# Substitutions in a minibinder against shikimate kinase

The target was shikimate kinase from Actinomycetes.

Target sequence: MSESTAVLLIGITGSGKTHLAQALSARGVVRLSVDEEVHRLHGRYGVDYPEHEYFEREAPAVETVRAQLTELLRAGRSIVLDHGLWRRSDRDEWKKTVRAVGGRPLLVYLPASKESLLRRLAARNQRRDANALTVTPEALDDFFARFEPPTADEDAVSYNGDVEVIRSMVR

Starting binder sequence: QKFSLFSLSGDLQYRYFLLLFDIYEYLRYGGEDSLADFIKKKSKKYDLDEKTLLEVYEKYKNKIFAYFKAFFNQ

The two are predicted to dock like this:
């Protein structure tokens, strides 16, 4: 009867995931952020723990957020998960979690072009005295290939920048 | 005596960069191999000395991890 929606986001850094999640939050959708939960549990990234430990600390935060998501969906609240879902397997796992509690997954794709990614890296490389690493086009091809864009059978909605379109799909 | 990632040739520095990104993804997603076996396989894949790689990882892991996280995870 009342089917709560879980908005799940597909996008890389700079695609606008957090901005979209915050805009939905301003419109009554509960925003759940994995990064903010890591901060709540463990403190400041790179200050209170070393950067390389991030995923070790992220794992329990993801499980806490998963529990919060299920509780909210059971209570009839719609949510947006502010967490990047790079791989098809991650998206499938979260969709399974949402469906298991009677929620409706809404997968939203925030496209980013390889060209945009190249421009961001080129700008970073021009600050050579601050960042010494140089990324070649071949390395970027390898990095981009690791991102798994949604396939047609995932029924993802492409985000065009208009939050009201996405909001209208959330109950 | 001390290894410096930033003094390497572009190609060699680049191969270490790719291997460090493979380790970053291993730490995020896991795998069937132990980390030690994963590193051994990847050092062979990129034709890199395993001992040197372990030294590079220990010295630069936080800086490189922050770079990858800022670019690919957020």
């Amino acid at each position: 009867m009342s089917e709560s929606t879980a908005v799940l986001l597909i996008g890389i850094t700079g695609s606008g995931k957090t901005h979209l999640a915050q805009a939905l939050s301003a419109r009554g959708v509960v925003r759940l952020s994995v990064d903010e939960e890591v901060h709540r549990l463990h403190g400041r990234y790179g200050v209170d723990y070393p950067e390389h430990e991030y995923f070790e600390r992220e794992a329990p935060a993801v499980e806490t957020v998963r529990a919060q998501l299920t509780e909210l969906l059971r209570a009839g609240r719609s949510i947006v998960l502010d967490h990047g879902l790079w791989r098809r397997s991650d998206r499938d796992e979260w969709k399974k979690t949402v469906r298991a509690v009677g929620g409706r997954p809404l997968l939203v794709y925030l496209p980013a072009s390889k060209e945009s990614l190249l421009r961001r890296l080129a700008a970073r490389n021009q600050r050579r005295d601050a960042n010494a690493l140089t990324v070649t086009p071949e390395a970027l091809d390898d990095f981009f290939a690791r991102f798994e864009p949604p396939t047609a059978d995932e029924d993802a909605v492409s985000y065009n920048g208009d939050v009201e379109v996405i909001r209208s799909m959330v109950r | 005596q001390k290894f410096s990632l930033f003094s390497l040739s572009g190609d060699l520095q680049y191969r270490y960069f790719l291997l460090l990104f493979d380790i970053y993804e291993y730490l995020r997603y896991g795998g069937e191999d132990s980390l030690a076996d994963f590193i051994k396989k990847k050092s062979k894949k990129y034709d890199l000395d395993e001992k040197t790689l372990l030294e590079v990882y220990e010295k630069y892991k936080n800086k490189i991890f922050a770079y990858f996280k800022a670019f690919f995870n957020q």

All structures and outcomes here were predicted rather than measured, and real binding may differ.

## Charged contacts of binder helices 1 and 3

Trial 1 combined Arg28Lys, Lys63Pro, Tyr67Met and Ala70Glu, and was predicted to stabilize the complex greatly relative to the starting design. In helix 1, Lys28 kept the arginine's contact with target Phe55 and added a salt bridge to target Glu58. In helix 3, Glu70 paired with target Arg124, whereas alanine had only grazed target Thr13. The flexible Met67 retained the tyrosine's contact with that arginine and also reached target Val135. Neither residue at position 63 touched the target steadily. Better charge pairing probably contributed, although no substitution was tested alone. This design became the incumbent, the base for further substitutions.

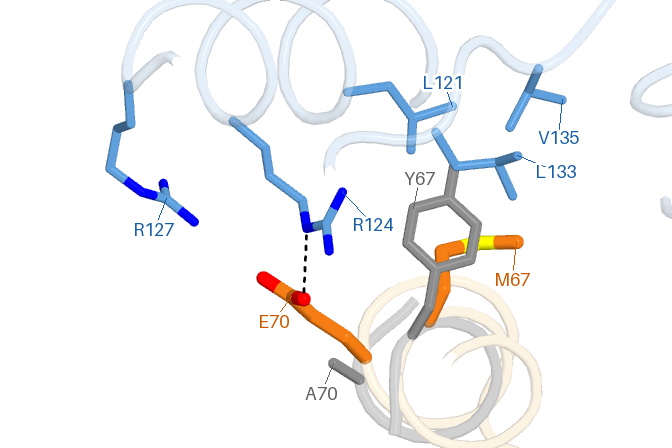
Tyr67Met and Ala70Glu, with old side chains in gray, new ones in orange, and target residues including Arg124 and Val135 in blue. These views use one predicted model apiece and draw its polar contacts as dashes; some don't hold up in repeat predictions, and the text doesn't count them.

In trial 2, Glu25Tyr with Ala66Val was predicted to destabilize the complex severely, and the incumbent stayed. Glu25 had formed salt bridges with target Arg87 and Arg146, while Ala66 had rested against target Glu51. The variant could not be placed reliably, but a neutral tyrosine would be unable to supply the charge those arginines had paired with.

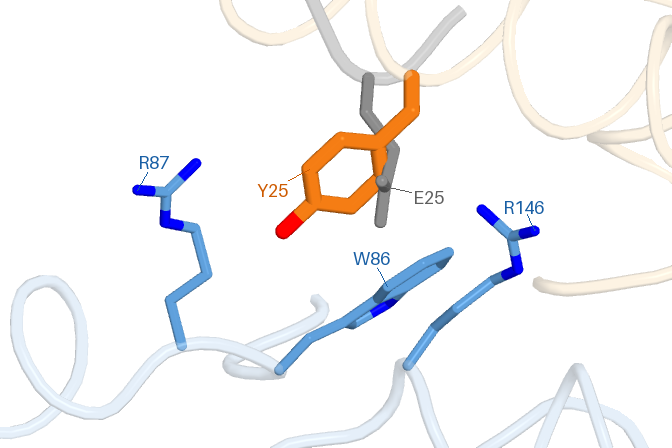
Glu25Tyr beside target Trp86, Arg87 and Arg146.

Trial 3 introduced Leu27Tyr, Lys28Glu, Phe65Ile and Glu70Lys, a set predicted to destabilize the complex strongly and therefore dropped. In the incumbent, Leu27 touched target Phe55 and Phe65 touched target His52. The new contacts were uncertain, but the charge reversals at positions 28 and 70 plausibly turned attraction to target Glu58 and Arg124 into repulsion.

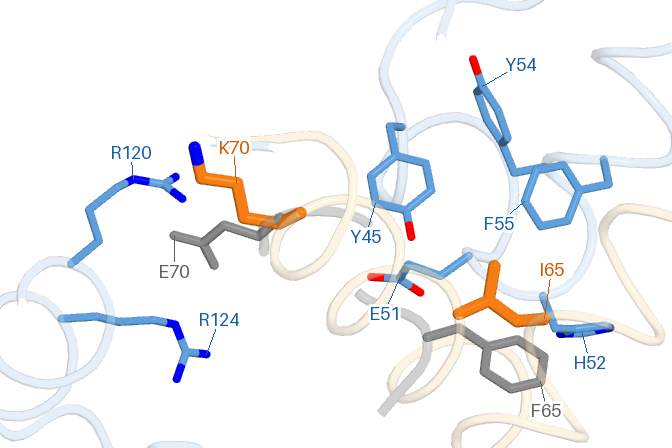
Glu70Lys and Phe65Ile, laid onto the incumbent's pose, with target His52, Phe55 and Arg124.

## The target's Thr134 loop, His52 patch and aromatic cluster

The single substitution of trial 4, Phe17Gln, was predicted to stabilize the complex. The phenylalanine, in helix 1, had only brushed target Ala139. Glutamine lay against target Val135 and Ala139 and hydrogen-bonded to the backbone of target Thr134 and Thr136, as well as to the latter's side chain. An amide can both donate and accept hydrogen bonds, which likely suited the exposed polar groups of this loop. Gln17 joined the incumbent.

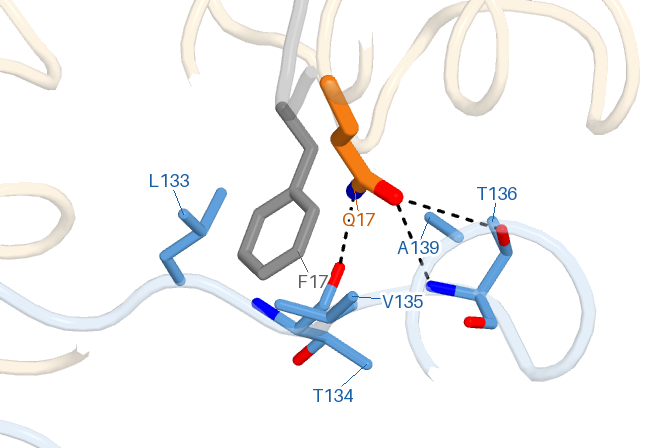
Phe17Gln with target Leu133 through Thr136 and Ala139.

For trial 5, comprising Tyr14Thr, Asn62Asp, Phe65Lys and Ala66Ser, the prediction was a large destabilization. Thr14 exchanged packing against target Glu138 and Ala139 for a hydrogen bond to target Thr136. Asp62 held on to target His52 but lost target Glu51, perhaps through repulsion between acids. Lys65 met target Tyr45 and Tyr54, whereas phenylalanine had covered target Glu51, His52 and Phe55, and Ser66 made only glancing contacts. A looser hold around target Glu51 may have been responsible, and the set was discarded.

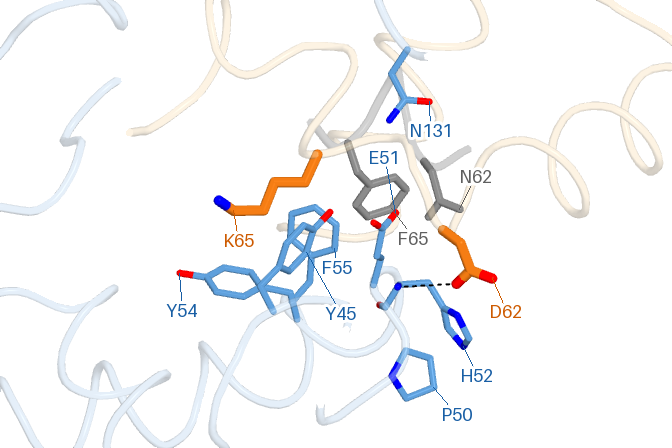
Asn62Asp and Phe65Lys near target Tyr45, Glu51, His52, Tyr54 and Phe55.

Trial 6 tested Phe72Tyr alone, which was predicted to destabilize the complex sharply. At the end of helix 3, Phe72 had nestled among target Ile12, Trp86, Phe143, Phe144, Arg146 and Phe147. Of these, tyrosine retained only Trp86 and Phe143. The largely nonpolar pocket apparently lacked either room or a hydrogen-bonding partner for the added hydroxyl, and the incumbent kept phenylalanine.

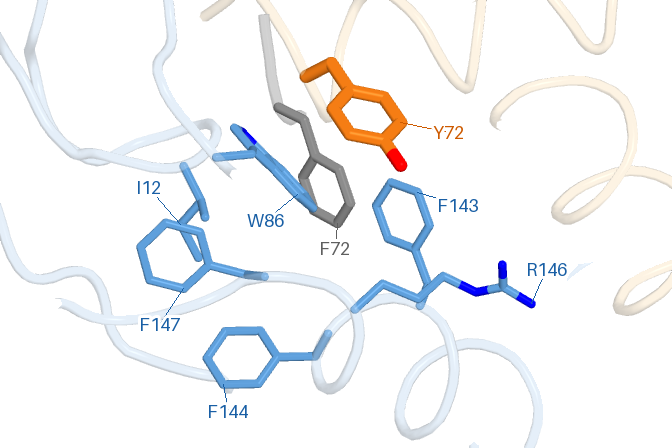
Phe72Tyr among target Ile12, Trp86, Phe143, Phe144 and Phe147.

## The face of binder helix 1

Tyr14Trp and Lys61Gly, paired in trial 7, were predicted to destabilize the complex greatly and were not retained. Tyr14 had leaned on target Glu138 and Ala139, and Lys61 on target His52. Glycine removes a side chain and tends to loosen helices, while tryptophan needs more room, but without a dependable arrangement of the chains the cause remained open.

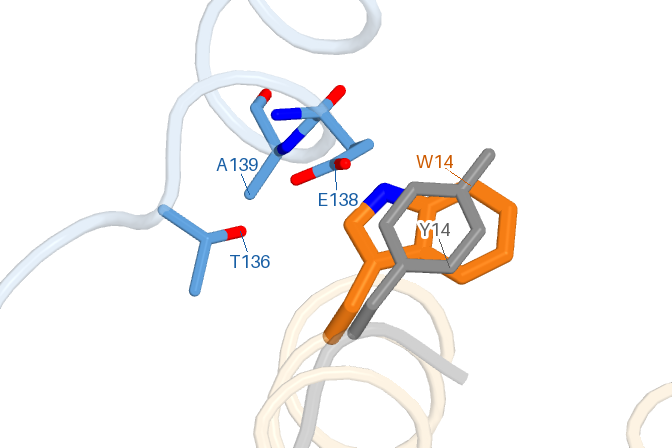
Tyr14Trp beside target Thr136, Glu138 and Ala139.

Trial 8 made Leu18Lys and Glu25Arg, and severe destabilization was predicted. Leu18 had contacted target Ala139 and Asp142, while Glu25 had touched target Trp86 and bridged target Arg87 and Arg146. The variant's position was unresolved. As with tyrosine in trial 2, position 25 lost its negative charge, and arginine would probably also repel that basic patch. The incumbent was unchanged.

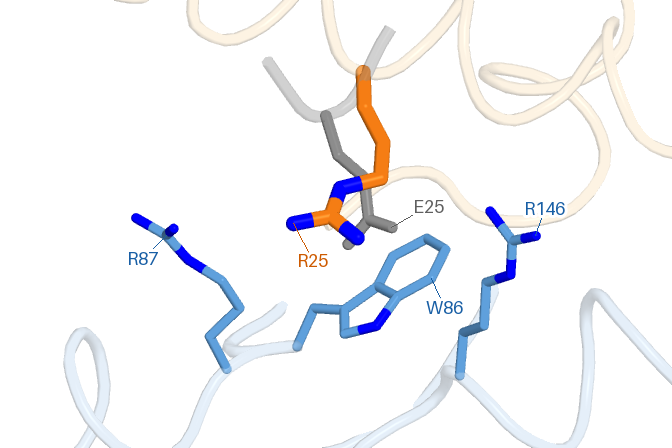
Glu25Arg with target Trp86, Arg87 and Arg146.

In trial 9, Gln17Val and Phe68Val were predicted to destabilize the complex strongly. Val17, like the original phenylalanine, could not form side-chain hydrogen bonds with the target loop and scarcely reached target Ala139. In helix 3, Phe68 had spanned target Trp86, Phe143 and Arg146, of which the shorter valine reached only Phe143. Either loss could have mattered, and neither substitution was kept.

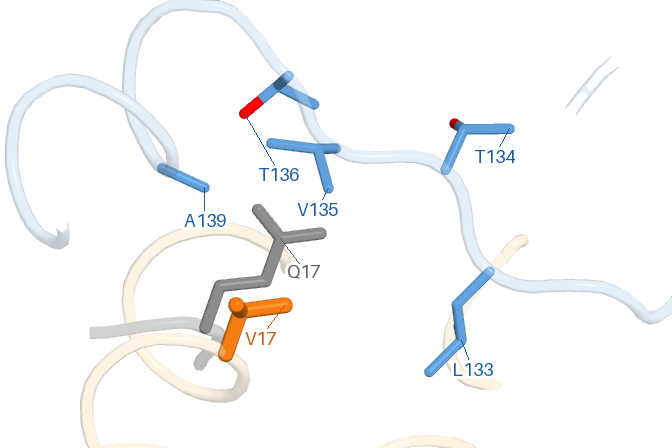
Gln17Val near target Thr134, Val135, Thr136 and Ala139.

Trial 10 coupled Leu18Arg to Asp22Trp, with a large predicted destabilization that left the incumbent in place. Arg18 gained a salt bridge to target Asp142 but gave up the leucine's contact with target Ala139. Trp22 lay against target Arg146, replacing the aspartate's salt bridge, and binder Glu25 and Tyr29 lost interactions with target Trp86. The new ion pair seemingly could not repay these losses.

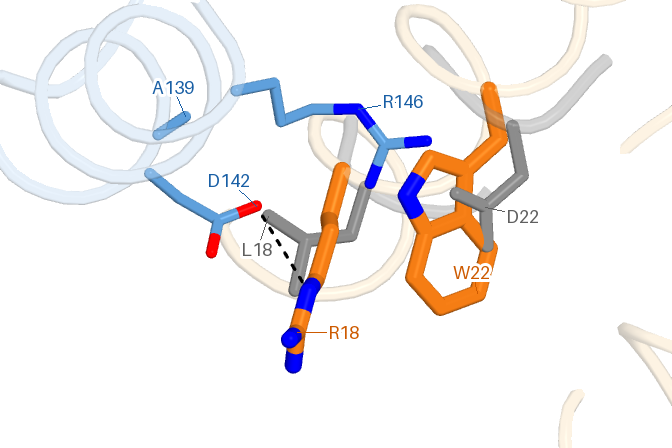
Leu18Arg and Asp22Trp with target Ala139, Asp142 and Arg146.

## The paired binder helices and the C-terminus

Trial 11, Ala66Ser with Met67Ile, was predicted to destabilize the complex severely and was set aside. Ala66 had adjoined target Glu51, and Met67 had extended to target Val135 and Phe143. No trustworthy placement emerged. Isoleucine branches close to the backbone and may have lacked methionine's reach, while serine favors a helix less than alanine does.

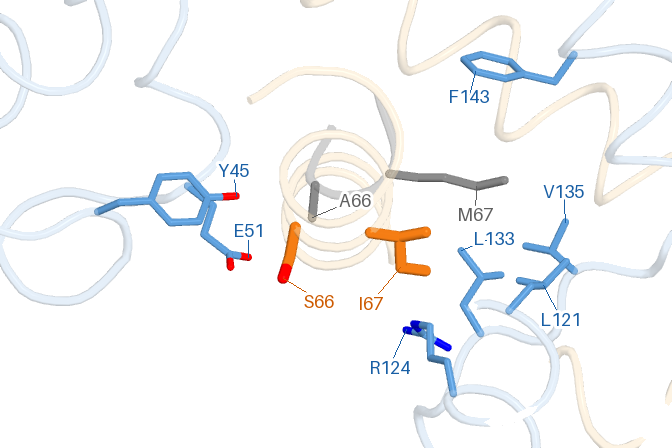
Met67Ile and Ala66Ser near target Glu51, Arg124, Val135 and Phe143.

Leu18Phe, Leu27Arg, Lys61Ala and Phe65Pro made up trial 12 and were together predicted to destabilize the complex greatly. Leu18 had met target Ala139 and Asp142, and the other three had covered the patch formed by target Glu51, His52 and Phe55. New contacts could not be assigned. Proline within helix 3 was one plausible cause, since it cannot donate a backbone hydrogen bond. The incumbent stood.

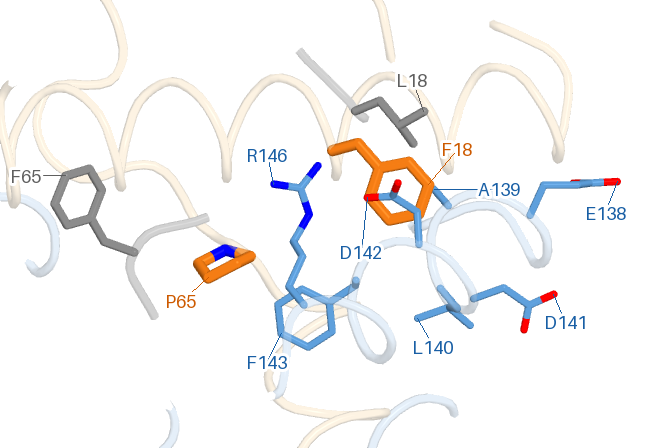
Leu18Phe and Phe65Pro, laid onto the incumbent's pose, with target Glu138 through Phe143 and Arg146.

Trial 13 combined Tyr14Thr and Gln74Asn, which were predicted to stabilize the complex. Thr14 gave up the tyrosine's contact with target Glu138, kept target Ala139 and hydrogen-bonded to target Thr136, also a partner of binder Gln17. The terminal residue made only faint contacts before and after, with asparagine skimming target Asp35, His83 and Gly84. The threonine's hydrogen bond offered the readier explanation, though it was not isolated, and the result suggested that the other substitutions had driven the outcome of trial 5. Both changes entered the incumbent.

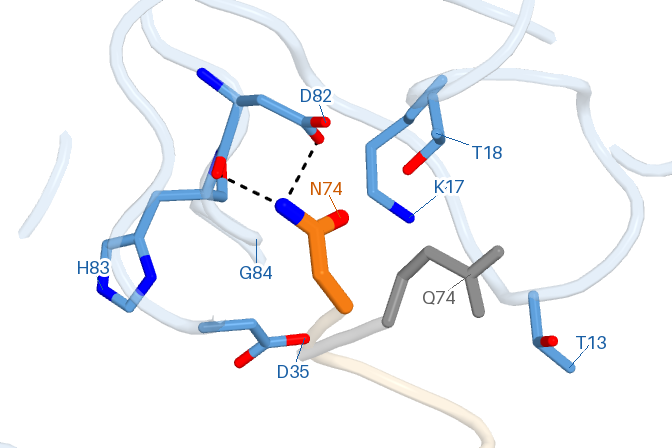
Gln74Asn near target Thr13, Lys17, Asp35, His83 and Gly84.

With Phe21Leu and Phe71Ser, trial 14 gave a strong predicted destabilization and was not carried forward. Phe71 had shared a backbone hydrogen bond with target Thr13 and fitted against target Thr13, Arg120, Leu121, Phe143 and Phe144. Serine kept only a marginal contact with that threonine. Leu21 still met target Phe143 and Arg146, so vacating the site around position 71 was probably the greater loss.

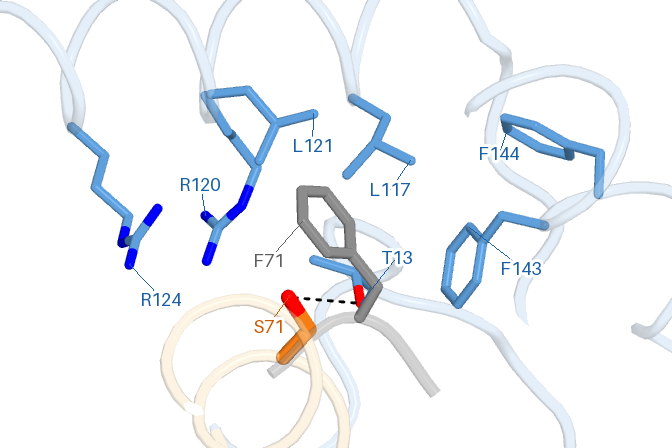
Phe71Ser among target Thr13, Arg120, Leu121, Phe143 and Phe144.

Trial 15 introduced Phe21Trp and Asn62Ser, which were predicted to destabilize the complex sharply. Trp21 preserved the phenylalanine's contacts, reached target Val135 and hydrogen-bonded to the backbone of target Ala139. Ser62 hydrogen-bonded to target Glu51 but lost the asparagine's hold on that residue's backbone and on target His52. Binder Tyr60 and Pro63 also parted from target Leu133. The losses along helix 3 may have outweighed the larger ring's new contacts, and the pair was rejected.

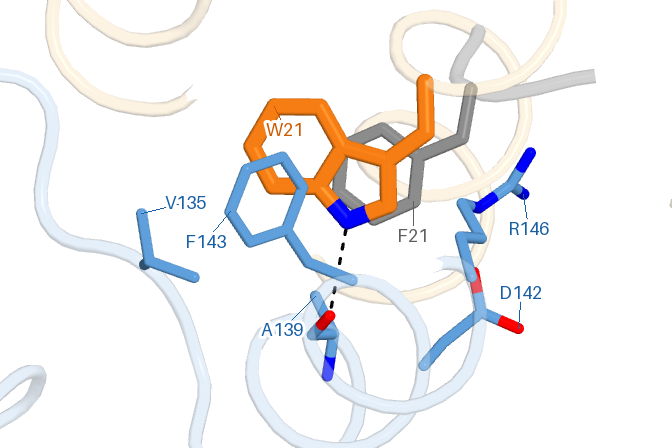
Phe21Trp with target Val135, Ala139, Phe143 and Arg146.

## The interface as a whole

The best design was the incumbent from trial 13, carrying Tyr14Thr, Phe17Gln, Arg28Lys, Lys63Pro, Tyr67Met, Ala70Glu and Gln74Asn. Its interface was modelled with confidence, and the substitutions together were predicted to stabilize the complex greatly relative to the start.

Final binder sequence: QKFSLFSLSGDLQTRYQLLLFDIYEYLKYGGEDSLADFIKKKSKKYDLDEKTLLEVYEKYKNPIFAMFKEFFNN

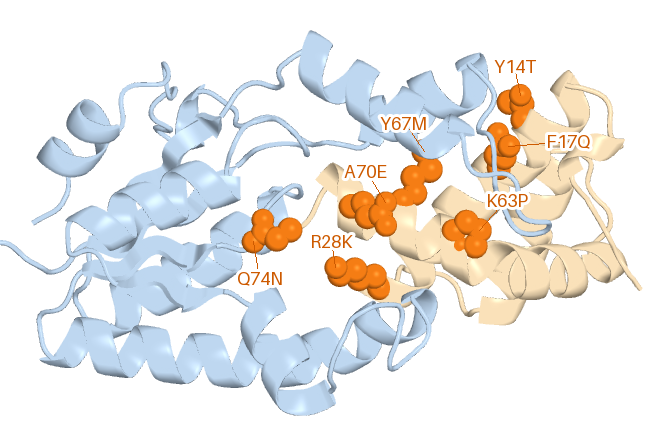
The final complex, with the target in pale blue, the binder in pale orange and side chains that differ from the start as orange spheres.

The predictions favored a nonpolar center in which binder Phe21, Met67, Phe68, Phe71 and Phe72 gathered around target Phe143. Around it, they favored complementary charges: acids at binder positions 22 and 25 for the patch of target Arg87 and Arg146, glutamate at 70 for target Arg124, and lysine at 28 for target Glu58. Neutral hydrogen-bonding side chains were preferred elsewhere, with glutamine at 17 and threonine at 14 facing the target loop around Thr136, and asparagine at 62 facing target Glu51 and His52.

Only the preferences for Gln17 and Phe72 rested on single substitutions; the rest were inferred from combinations and contacts. With that limit, the predictions argued against removing or reversing the paired charges, shrinking the central aromatic residues, adding a hydroxyl at position 72, or placing glycine at 61 or proline at 65 in helix 3.